A surface on which aliphatic side chains lie among amides and charges of both signs poses an awkward problem for a binder, which must cover the nonpolar patches without stripping polar groups of water and leaving them unpartnered. Such a surface, formed by helices and an adjoining loop, was the site considered here on an aryl-sulfate sulfotransferase from Methylocystis bryophila, possibly a single domain of the protein. The binder was a nanobody of 126 residues.

Target sequence: MEKNLDPGPPQKRSITIAGHKTSVSLEAAFWNVLRQLALDEGSSLAALVAKVDAGRGKANLSSALRVYALERTARAE

Starting nanobody: EVQLVESGGGLVQPGGSLRLSCAASGRTSSINAMAWFRQAPGQEREFVAGINLDANLILYADSVRGRFTNSRDNSKNTLYLQMNSLRAEDTAVYYCAAAVNVGIITMRRPEKFDYWGQGTLVTVSS

The two are predicted to dock like this:
């Protein structure tokens, strides 16, 4: 579990947000976490990405998604 | 059908160590999470540590972080919990659990788990 720190290359996915196709590139670990977080919220991956996009303000979408994944996996509440 | 069998519980002094094992058998290919829960007398069952296999993440309760290590032997479908620096408040029955379809947050909830072992008693006492 703890040995390989290589994140691998970003993986590109095309996500439709409000009728527009948006390309998002994230490392596999972030996609894996985001899929599970979508499951936790009872939503699709696309819906979760759209939610983060709507709330990101001026931040880059890939960056917003990485932060979202980090904050949700760091729960100690 | 998944069967879980825990072992490794016992009596240990404060500061001691124990290693729990959970052997999984049956239709284990559908399992996306395995976890340890514990229940002390008069308490609710609480999450201790777990692995979400789809997210490839190991999670710990704050009360055990740094003292317990969760690991898995893929070749034997066995989940291990190495418990170091044990304290009296760690005394509980420890249960292994497995789930088919849980997320990272919901795997901390015992009601989301489909399969349970019989439990193994850990007693930390002088």
């Amino acid at each position: 579990m703890e040995k390989n720190l290589d994140p691998g290359p970003p993986q590109k996915r095309s996500i439709t947000i409000a009728g527009h196709k948006t390309s998002v590139s994230l490392e596999a670990a972030f996609w894996n976490v985001l899929r599970q977080l979508a499951l936790d919220e009872g939503s699709s991956l696309a819906a979760l990405v759209a939610k983060v996009d709507a709330g990101r303000g001026k931040a880059n979408l890939s960056s917003a998604l990485r932060v979202y994944a980090l904050e949700r996996t760091a729960r100690a509440e | 059908e998944v069967q879980l069998v825990e072992s490794g519980g016992g009596l240990v002094q404060p500061g001691g160590s124990l290693r729990l094992s959970c052997a999984a058998s049956g239709r284990t290919s559908s399992i996306n999470a395995m976890a340890w829960f514990r229940q002390a007398p008069g308490q609710e069952r609480e999450f201790v540590a777990g692995i979400n296999l789809d997210a490839n993440l190991i999670l710990y309760a704050d009360s055990v972080r740094g003292r317990f290590t969760n690991s898995r032997d893929n070749s034997k479908n066995t989940l291990y919990l190495q418990m170091n620096s044990l304290r009296a408040e760690d005394t509980a029955v420890y249960y292994c659990a497995a789930a088919v379809n849980v997320g990272i947050i919901t795997m901390r909830r015992p009601e989301k788990f489909d399969y349970w072992g019989q439990g193994t008693l850990v007693t930390v006492s002088s």

All structures and effects on binding were computed from predicted complexes, and none was measured. Residues are numbered sequentially along each chain, not by an antibody scheme. Each round tested one edit on the best design so far, beginning with a nanobody that had no reliably predicted pose.

## Round 1: Arg108 in CDR3

The first edit changed arginine 108 to histidine. With the starting pose uncertain, the arginine had no identifiable partner. Predicted affinity was essentially unchanged, and the edit was set aside. The smaller, largely neutral histidine made no lasting contact with the target.

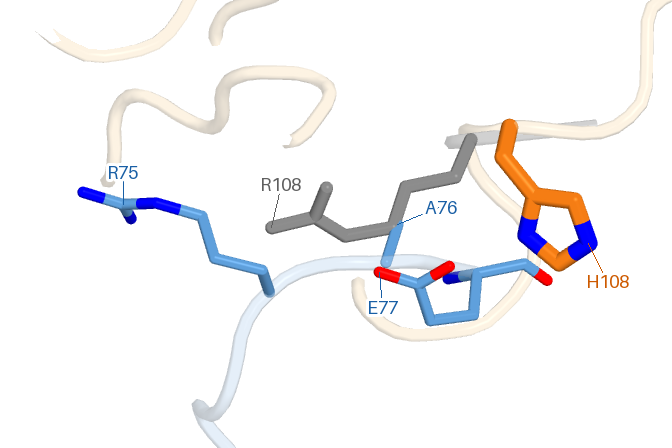
Arginine 108 to histidine near target Arg75, Ala76 and Glu77, with the old side chain gray, the new one orange and target residues blue. Each close-up shows one of several predicted models, with close polar atoms joined by dashes; a bond that most other predictions lack is treated as absent in the text.

## Round 2: Gly103 in CDR3

Glycine 103, likewise without defined contacts, was changed to glutamine. The edit was computed to be unfavorable and was dropped. The variant also lacked a dependable pose, so no particular interaction could account for the loss.

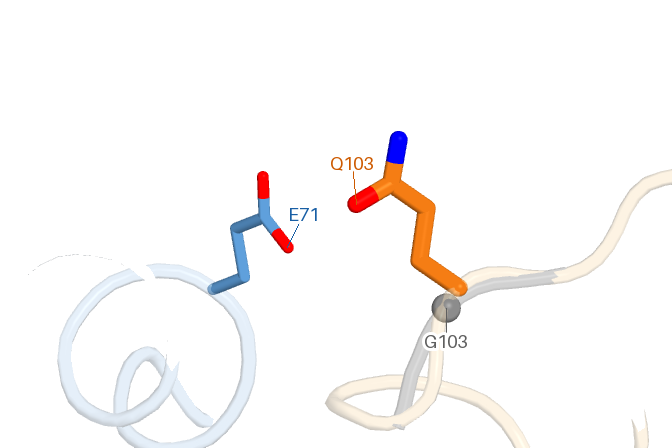
Glycine 103 to glutamine near target Glu71, with the old binder laid onto the new pose.

## Round 3: Leu57 in CDR2

The next edit, leucine 57 to proline, replaced another residue whose partners were unknown. This variant came out behind in the prediction, and leucine stayed. The pose remained unsettled. Proline removes a backbone hydrogen bond donor and restricts the chain, which may have suited CDR2 poorly.

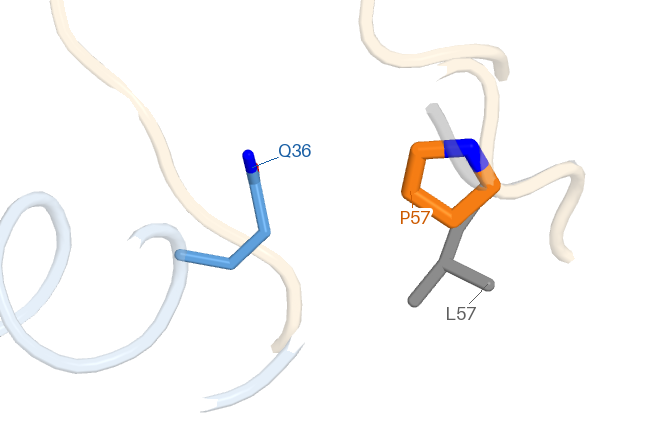
Leucine 57 to proline near target Gln36, with the old binder laid onto the new pose.

## Round 4: Arg108 in CDR3

Arginine 108, still with no assignable contact, was changed to lysine, preserving its charge. The prediction hardly moved, and the starting design was retained. Lysine rested against target Ala76, but the similar results for arginine, histidine and lysine suggested that this position contributed little.

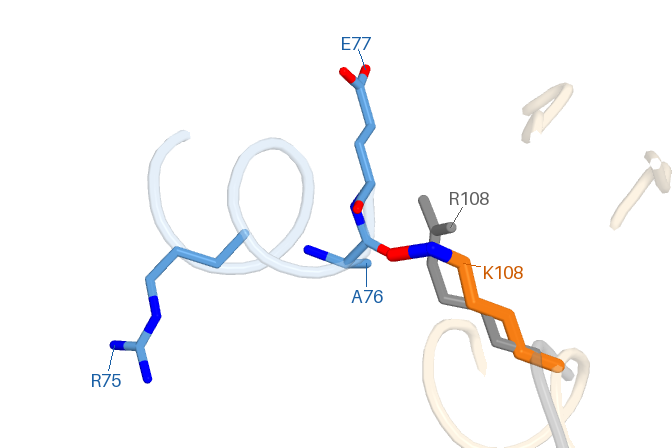
Arginine 108 to lysine beside target Arg75, Ala76 and Glu77.

## Round 5: Asp54 in CDR2

Changing aspartate 54 to arginine reversed the charge of a residue that had no established place at the interface. Predicted affinity rose sharply, and the variant became the best design so far. The complex now had a defined pose, with Arg54 lying against target Gln36. Its longer side chain may have reached a surface that aspartate could not cover. Shedding a negative charge might also have eased the approach to a helix bearing target Asp40, although Arg54 formed no salt bridge.

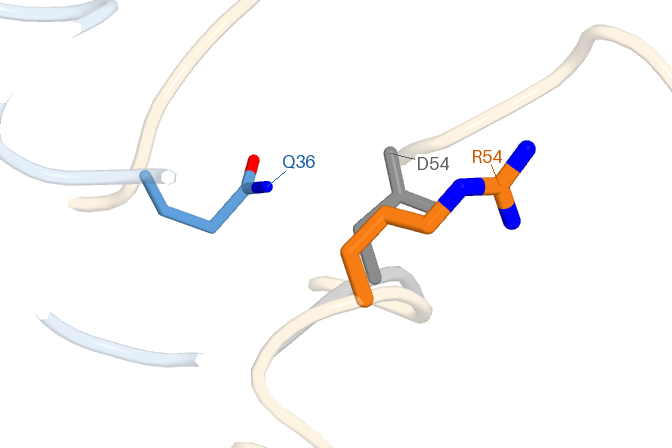
Aspartate 54 to arginine beside target Gln36.

## Round 6: Gly103 in CDR3

Glycine 103 to glutamine was tried again, now with Arg54 present and the glycine backbone hydrogen bonded to target Asp40. The modelled interface deteriorated severely, and the edit was rejected. No reliable pose survived. CDR3 probably approached the helix too closely to admit a side chain here, or needed a backbone conformation that glycine adopts most easily.

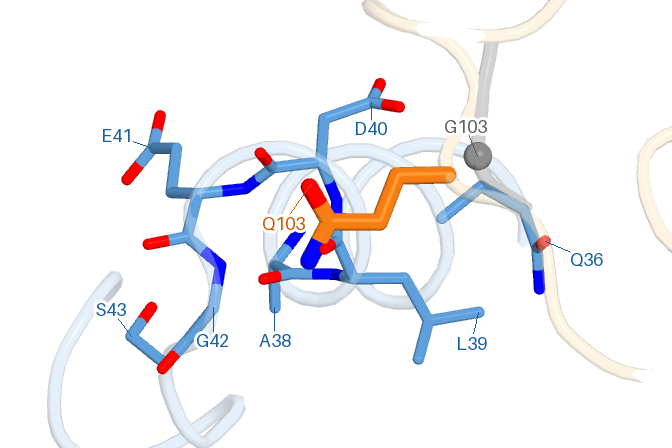
Glycine 103 to glutamine near target Gln36, Leu39 and Asp40, with the variant laid onto the earlier design's pose.

## Round 7: Ala55 in CDR2

Alanine 55, which sat against target Val33, was shortened to glycine. The variant was predicted to bind much more weakly and was discarded. Its placement on the target became uncertain. Losing the methyl group probably removed a snug hydrophobic contact, and the added flexibility may have loosened CDR2 as well.

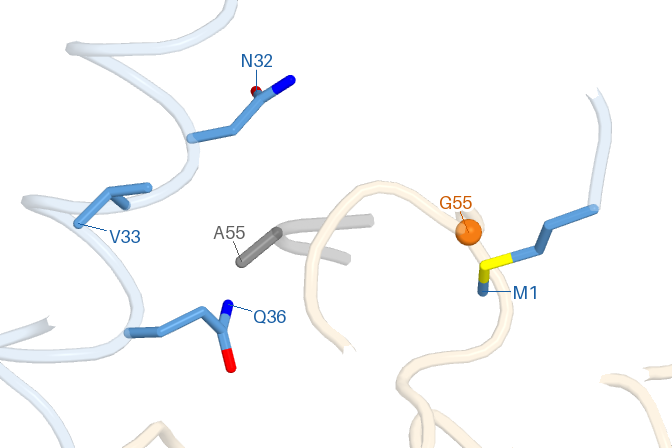
Alanine 55 to glycine near target Asn32, Val33 and Gln36, with the variant laid onto the earlier design's pose.

## Round 8: Leu59 in CDR2

Leucine 59 only grazed target Glu77 before the edit of leucine 59 to isoleucine. The variant came out ahead in the prediction and was carried forward with Arg54. The contacts did not explain the gain: isoleucine had no persistent partner, and binder Asp62 moved near the similarly charged Glu77. Isoleucine's branching close to the backbone favors extended conformations and may have steadied this stretch of the nanobody.

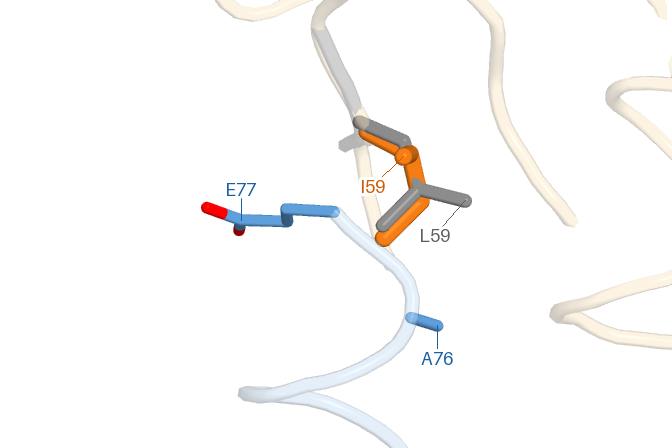
Leucine 59 to isoleucine near target Ala76 and Glu77.

## Round 9: Arg54 in CDR2

The edit of arginine 54 to tyrosine put an aromatic ring in place of the charged chain lying on target Gln36. Predicted affinity fell, so arginine was kept. Tyrosine also lay against Gln36, which implied that covering this residue was not the whole story. Positive charge or flexibility may have set arginine apart from both tyrosine and aspartate.

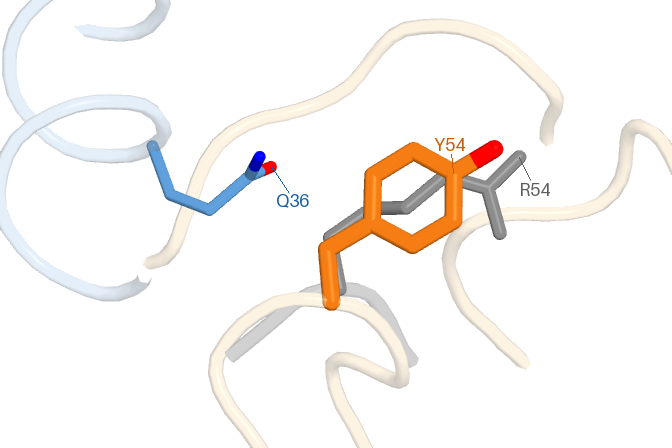
Arginine 54 to tyrosine beside target Gln36.

## Round 10: Leu57 in CDR2

Leucine 57, in slight contact with target Val33 and Thr73, was changed to methionine. The edit was computed to be about neutral and was not adopted. Methionine settled against Thr73. The position seemed to accept either flexible hydrophobic side chain, in contrast to the proline tried on the starting design.

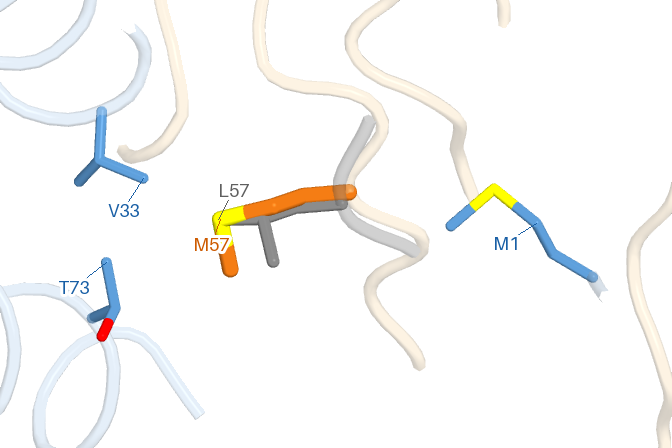
Leucine 57 to methionine near target Met1, Val33 and Thr73.

## Round 11: Ile105 in CDR3

This round changed isoleucine 105 to tryptophan. The isoleucine had packed against target Leu37 and Asp40, with its backbone hydrogen bonded to Asp40. The modelled interface improved, and the edit joined Arg54 and Ile59 in the best design so far.

Tryptophan kept both interactions with Asp40, gave up Leu37, extended over target Arg75 and Ala76, and hydrogen bonded to the backbone of target Arg72. Its broad indole ring, which carries its own donor, appeared well suited to bridging these two parts of the site.

The surrounding contacts shifted too. In CDR2, Ala55 gained packing with target Gln36, Leu57 met Ala76, and Ile58 formed a backbone-to-backbone hydrogen bond with Glu77. Binder Asp62 was no longer close to Glu77, while Gly103 lost its bond to Asp40 and Ile104 its contact with Val33. Part of the benefit may therefore have come from a reseating of the whole nanobody.

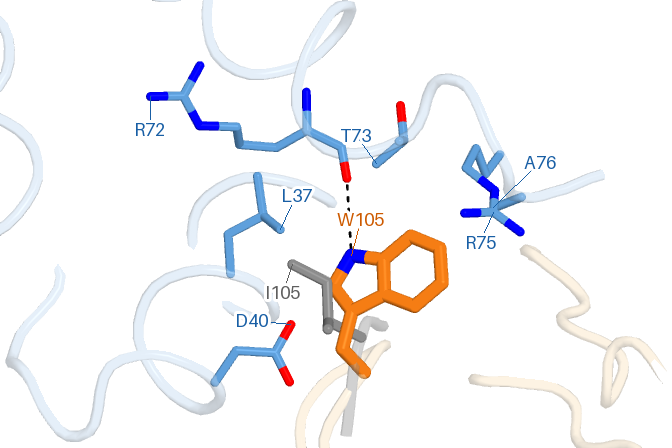
Isoleucine 105 to tryptophan among target Leu37, Asp40, Arg72, Arg75 and Ala76.

## Round 12: Ile104 in CDR3

Isoleucine 104 was changed to histidine. It had rested on target Gln36 and Leu37 while its backbone hydrogen bonded to Asp40. The edit was computed to be strongly unfavorable and went no further. The variant had no trustworthy pose. A flat, polar ring was probably a poor substitute for an aliphatic side chain fitted against leucine.

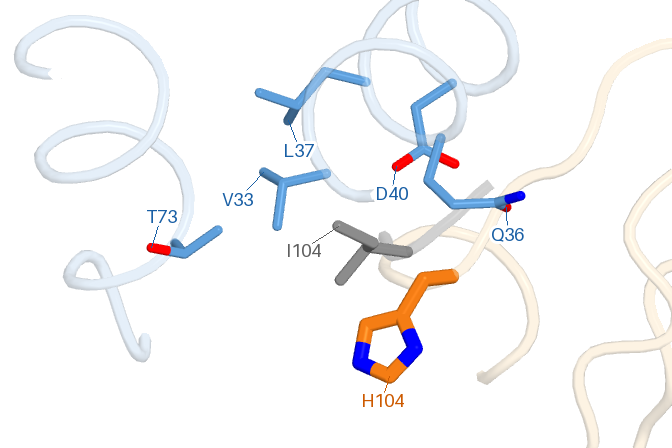
Isoleucine 104 to histidine near target Val33, Gln36, Leu37 and Asp40.

## Round 13: Trp105 in CDR3

The edit of tryptophan 105 to arginine replaced the residue spanning target Asp40, Arg75 and Ala76 and bonded to the Arg72 backbone. The variant came out far behind in the prediction, and tryptophan remained.

Arginine preserved the hydrogen bonds to Asp40 and Arg72 and packed on Leu37 and Asp40, but it left Arg75 and Ala76 and brought its charge close to that of Arg72. Binder Gly103 and Ile104 regained their earlier contacts, and Ile58 touched target Met1. However, Ala55 lost Gln36, Ile58 lost its bond to Glu77, and a salt bridge between binder Asp62 and Arg75 disappeared. Hydrogen bonding alone seemed insufficient: reduced packing and charge repulsion probably both counted against arginine.

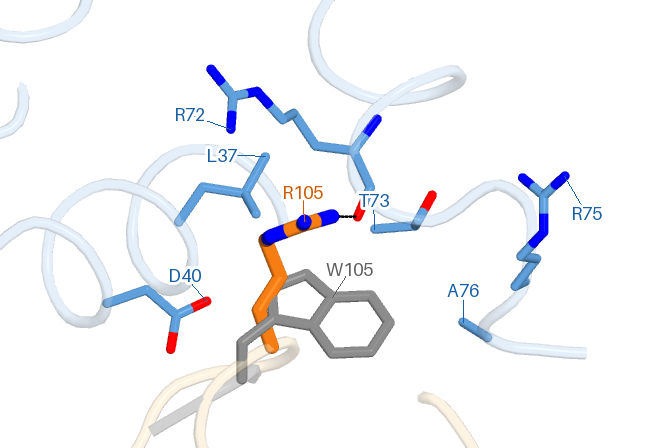
Tryptophan 105 to arginine among target Leu37, Asp40, Arg72, Arg75 and Ala76.

## Round 14: Gly103 in CDR3

Glycine 103, by now only brushing target Gln36, Leu39 and Asp40, was changed to tryptophan. Predicted affinity dropped steeply, and glycine was retained. As with glutamine, the binder could not be placed with confidence. Despite its light contacts, glycine apparently mattered for the space it left or the loop shape it allowed.

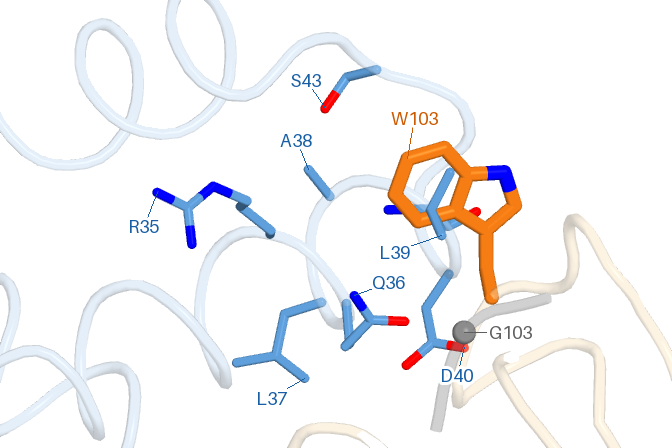
Glycine 103 to tryptophan near target Gln36, Leu39 and Asp40, with the variant laid onto the earlier design's pose.

## Round 15: Ile58 in CDR2

The edit of isoleucine 58 to threonine concerned a residue that held target Glu77 through a backbone-to-backbone hydrogen bond. The two designs were about level in the prediction, so isoleucine stayed. Threonine maintained the bond, as was reasonable for an interaction that used no side chain atoms. Binder Arg65 gained a hydrogen bond to the backbone of target Arg75, without evident benefit.

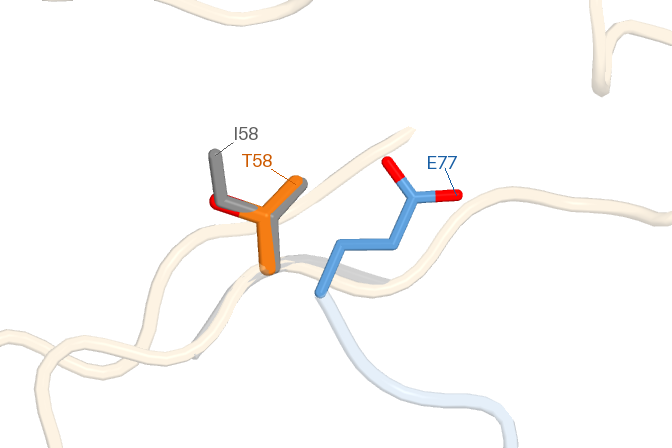
Isoleucine 58 to threonine beside target Glu77.

## Round 16: Ile104 in CDR3

Changing isoleucine 104 to valine trimmed one carbon from the residue that packed on target Gln36 and Leu37 and bonded through its backbone to Asp40. The variant was predicted to bind far more weakly and was not kept. Even this conservative edit left the pose undefined. Together with the histidine result, it suggested that the site required isoleucine's reach and shape as well as its hydrophobicity.

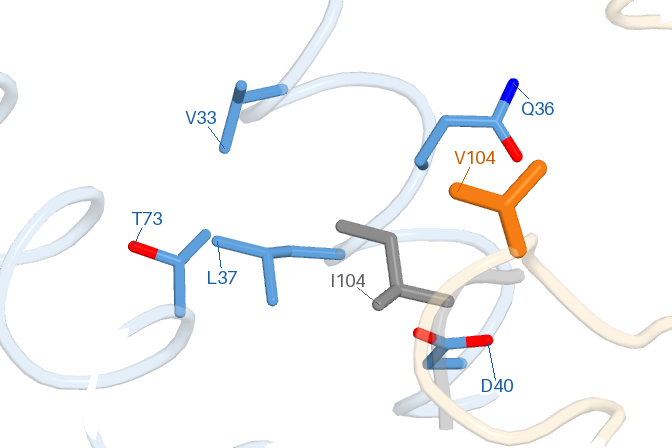
Isoleucine 104 to valine near target Val33, Gln36, Leu37 and Asp40.

## Round 17: Met34 in CDR1

Methionine 34, which had no consistent contact with the target, was changed to valine. The modelled interface was neither appreciably better nor worse, and methionine was left in place. Valine also stayed clear of the target, probably explaining the indifference. The bond between binder Arg65 and the target Arg75 backbone reappeared, again to no clear advantage.

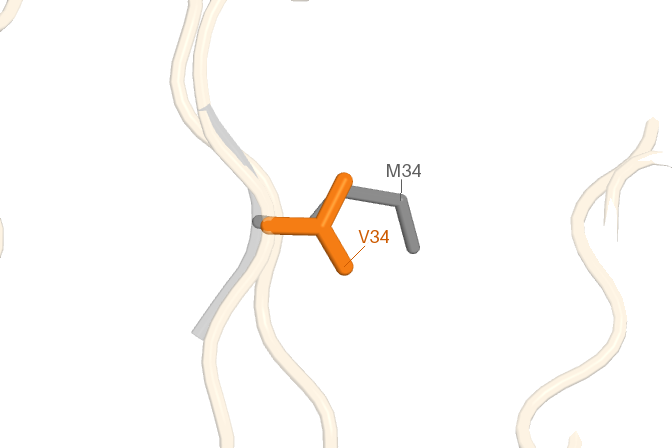
Methionine 34 to valine, with no target residue close enough to be drawn.

## The resulting design and the demands of the site

The best design overall came from round 11 and carried three edits: aspartate 54 to arginine, leucine 59 to isoleucine and isoleucine 105 to tryptophan. It was predicted, with a confidently placed interface, to bind far more tightly than the starting nanobody.

Final sequence: EVQLVESGGGLVQPGGSLRLSCAASGRTSSINAMAWFRQAPGQEREFVAGINLRANLIIYADSVRGRFTNSRDNSKNTLYLQMNSLRAEDTAVYYCAAAVNVGIWTMRRPEKFDYWGQGTLVTVSS

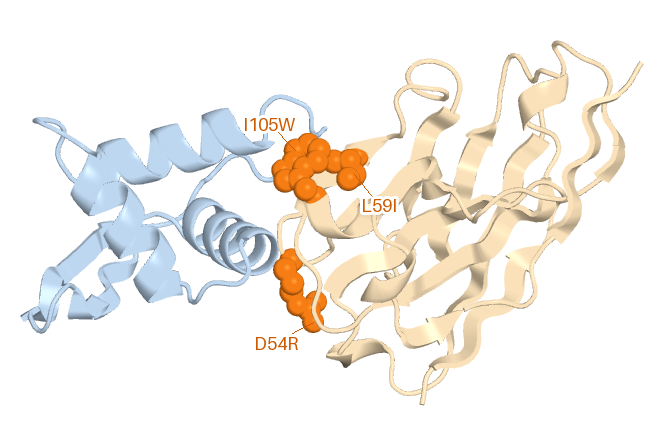
The whole final complex, with the target pale blue, the binder pale orange and the side chains that differ from the start as orange spheres.

The modelled interface centered on target Gln36 and Asp40. Binder Asn32 and Asn52 hydrogen bonded to Gln36, and Asn52, Arg54, Ala55 and Ile104 packed around it. Asp40 was held by the backbones of binder Ile104, Trp105 and Thr106, and by the threonine side chain. At the end of the target chain, binder Leu57 and Ile59 rested on Ala76, Ile58 and Tyr60 engaged Glu77, and Asp62 paired with Arg75, although the like charge of binder Arg65 lay nearby.

The predictions favored a closely fitted CDR3, with glycine at 103, a full isoleucine at 104 against target Leu37, and a large, neutral aromatic residue with a hydrogen bond donor at 105. In CDR2 they favored arginine at 54, alanine's methyl group at 55 against target Val33, a flexible hydrophobic residue at 57 and isoleucine at 59. Binder positions 34, 58 and 108 tolerated the substitutions tried. The changes to avoid, on the same computed evidence, were added bulk at 103, shorter side chains at 55 or 104, a polar ring at 104, aspartate or tyrosine at 54, proline at 57, and a positive charge at 105 beside target Arg72.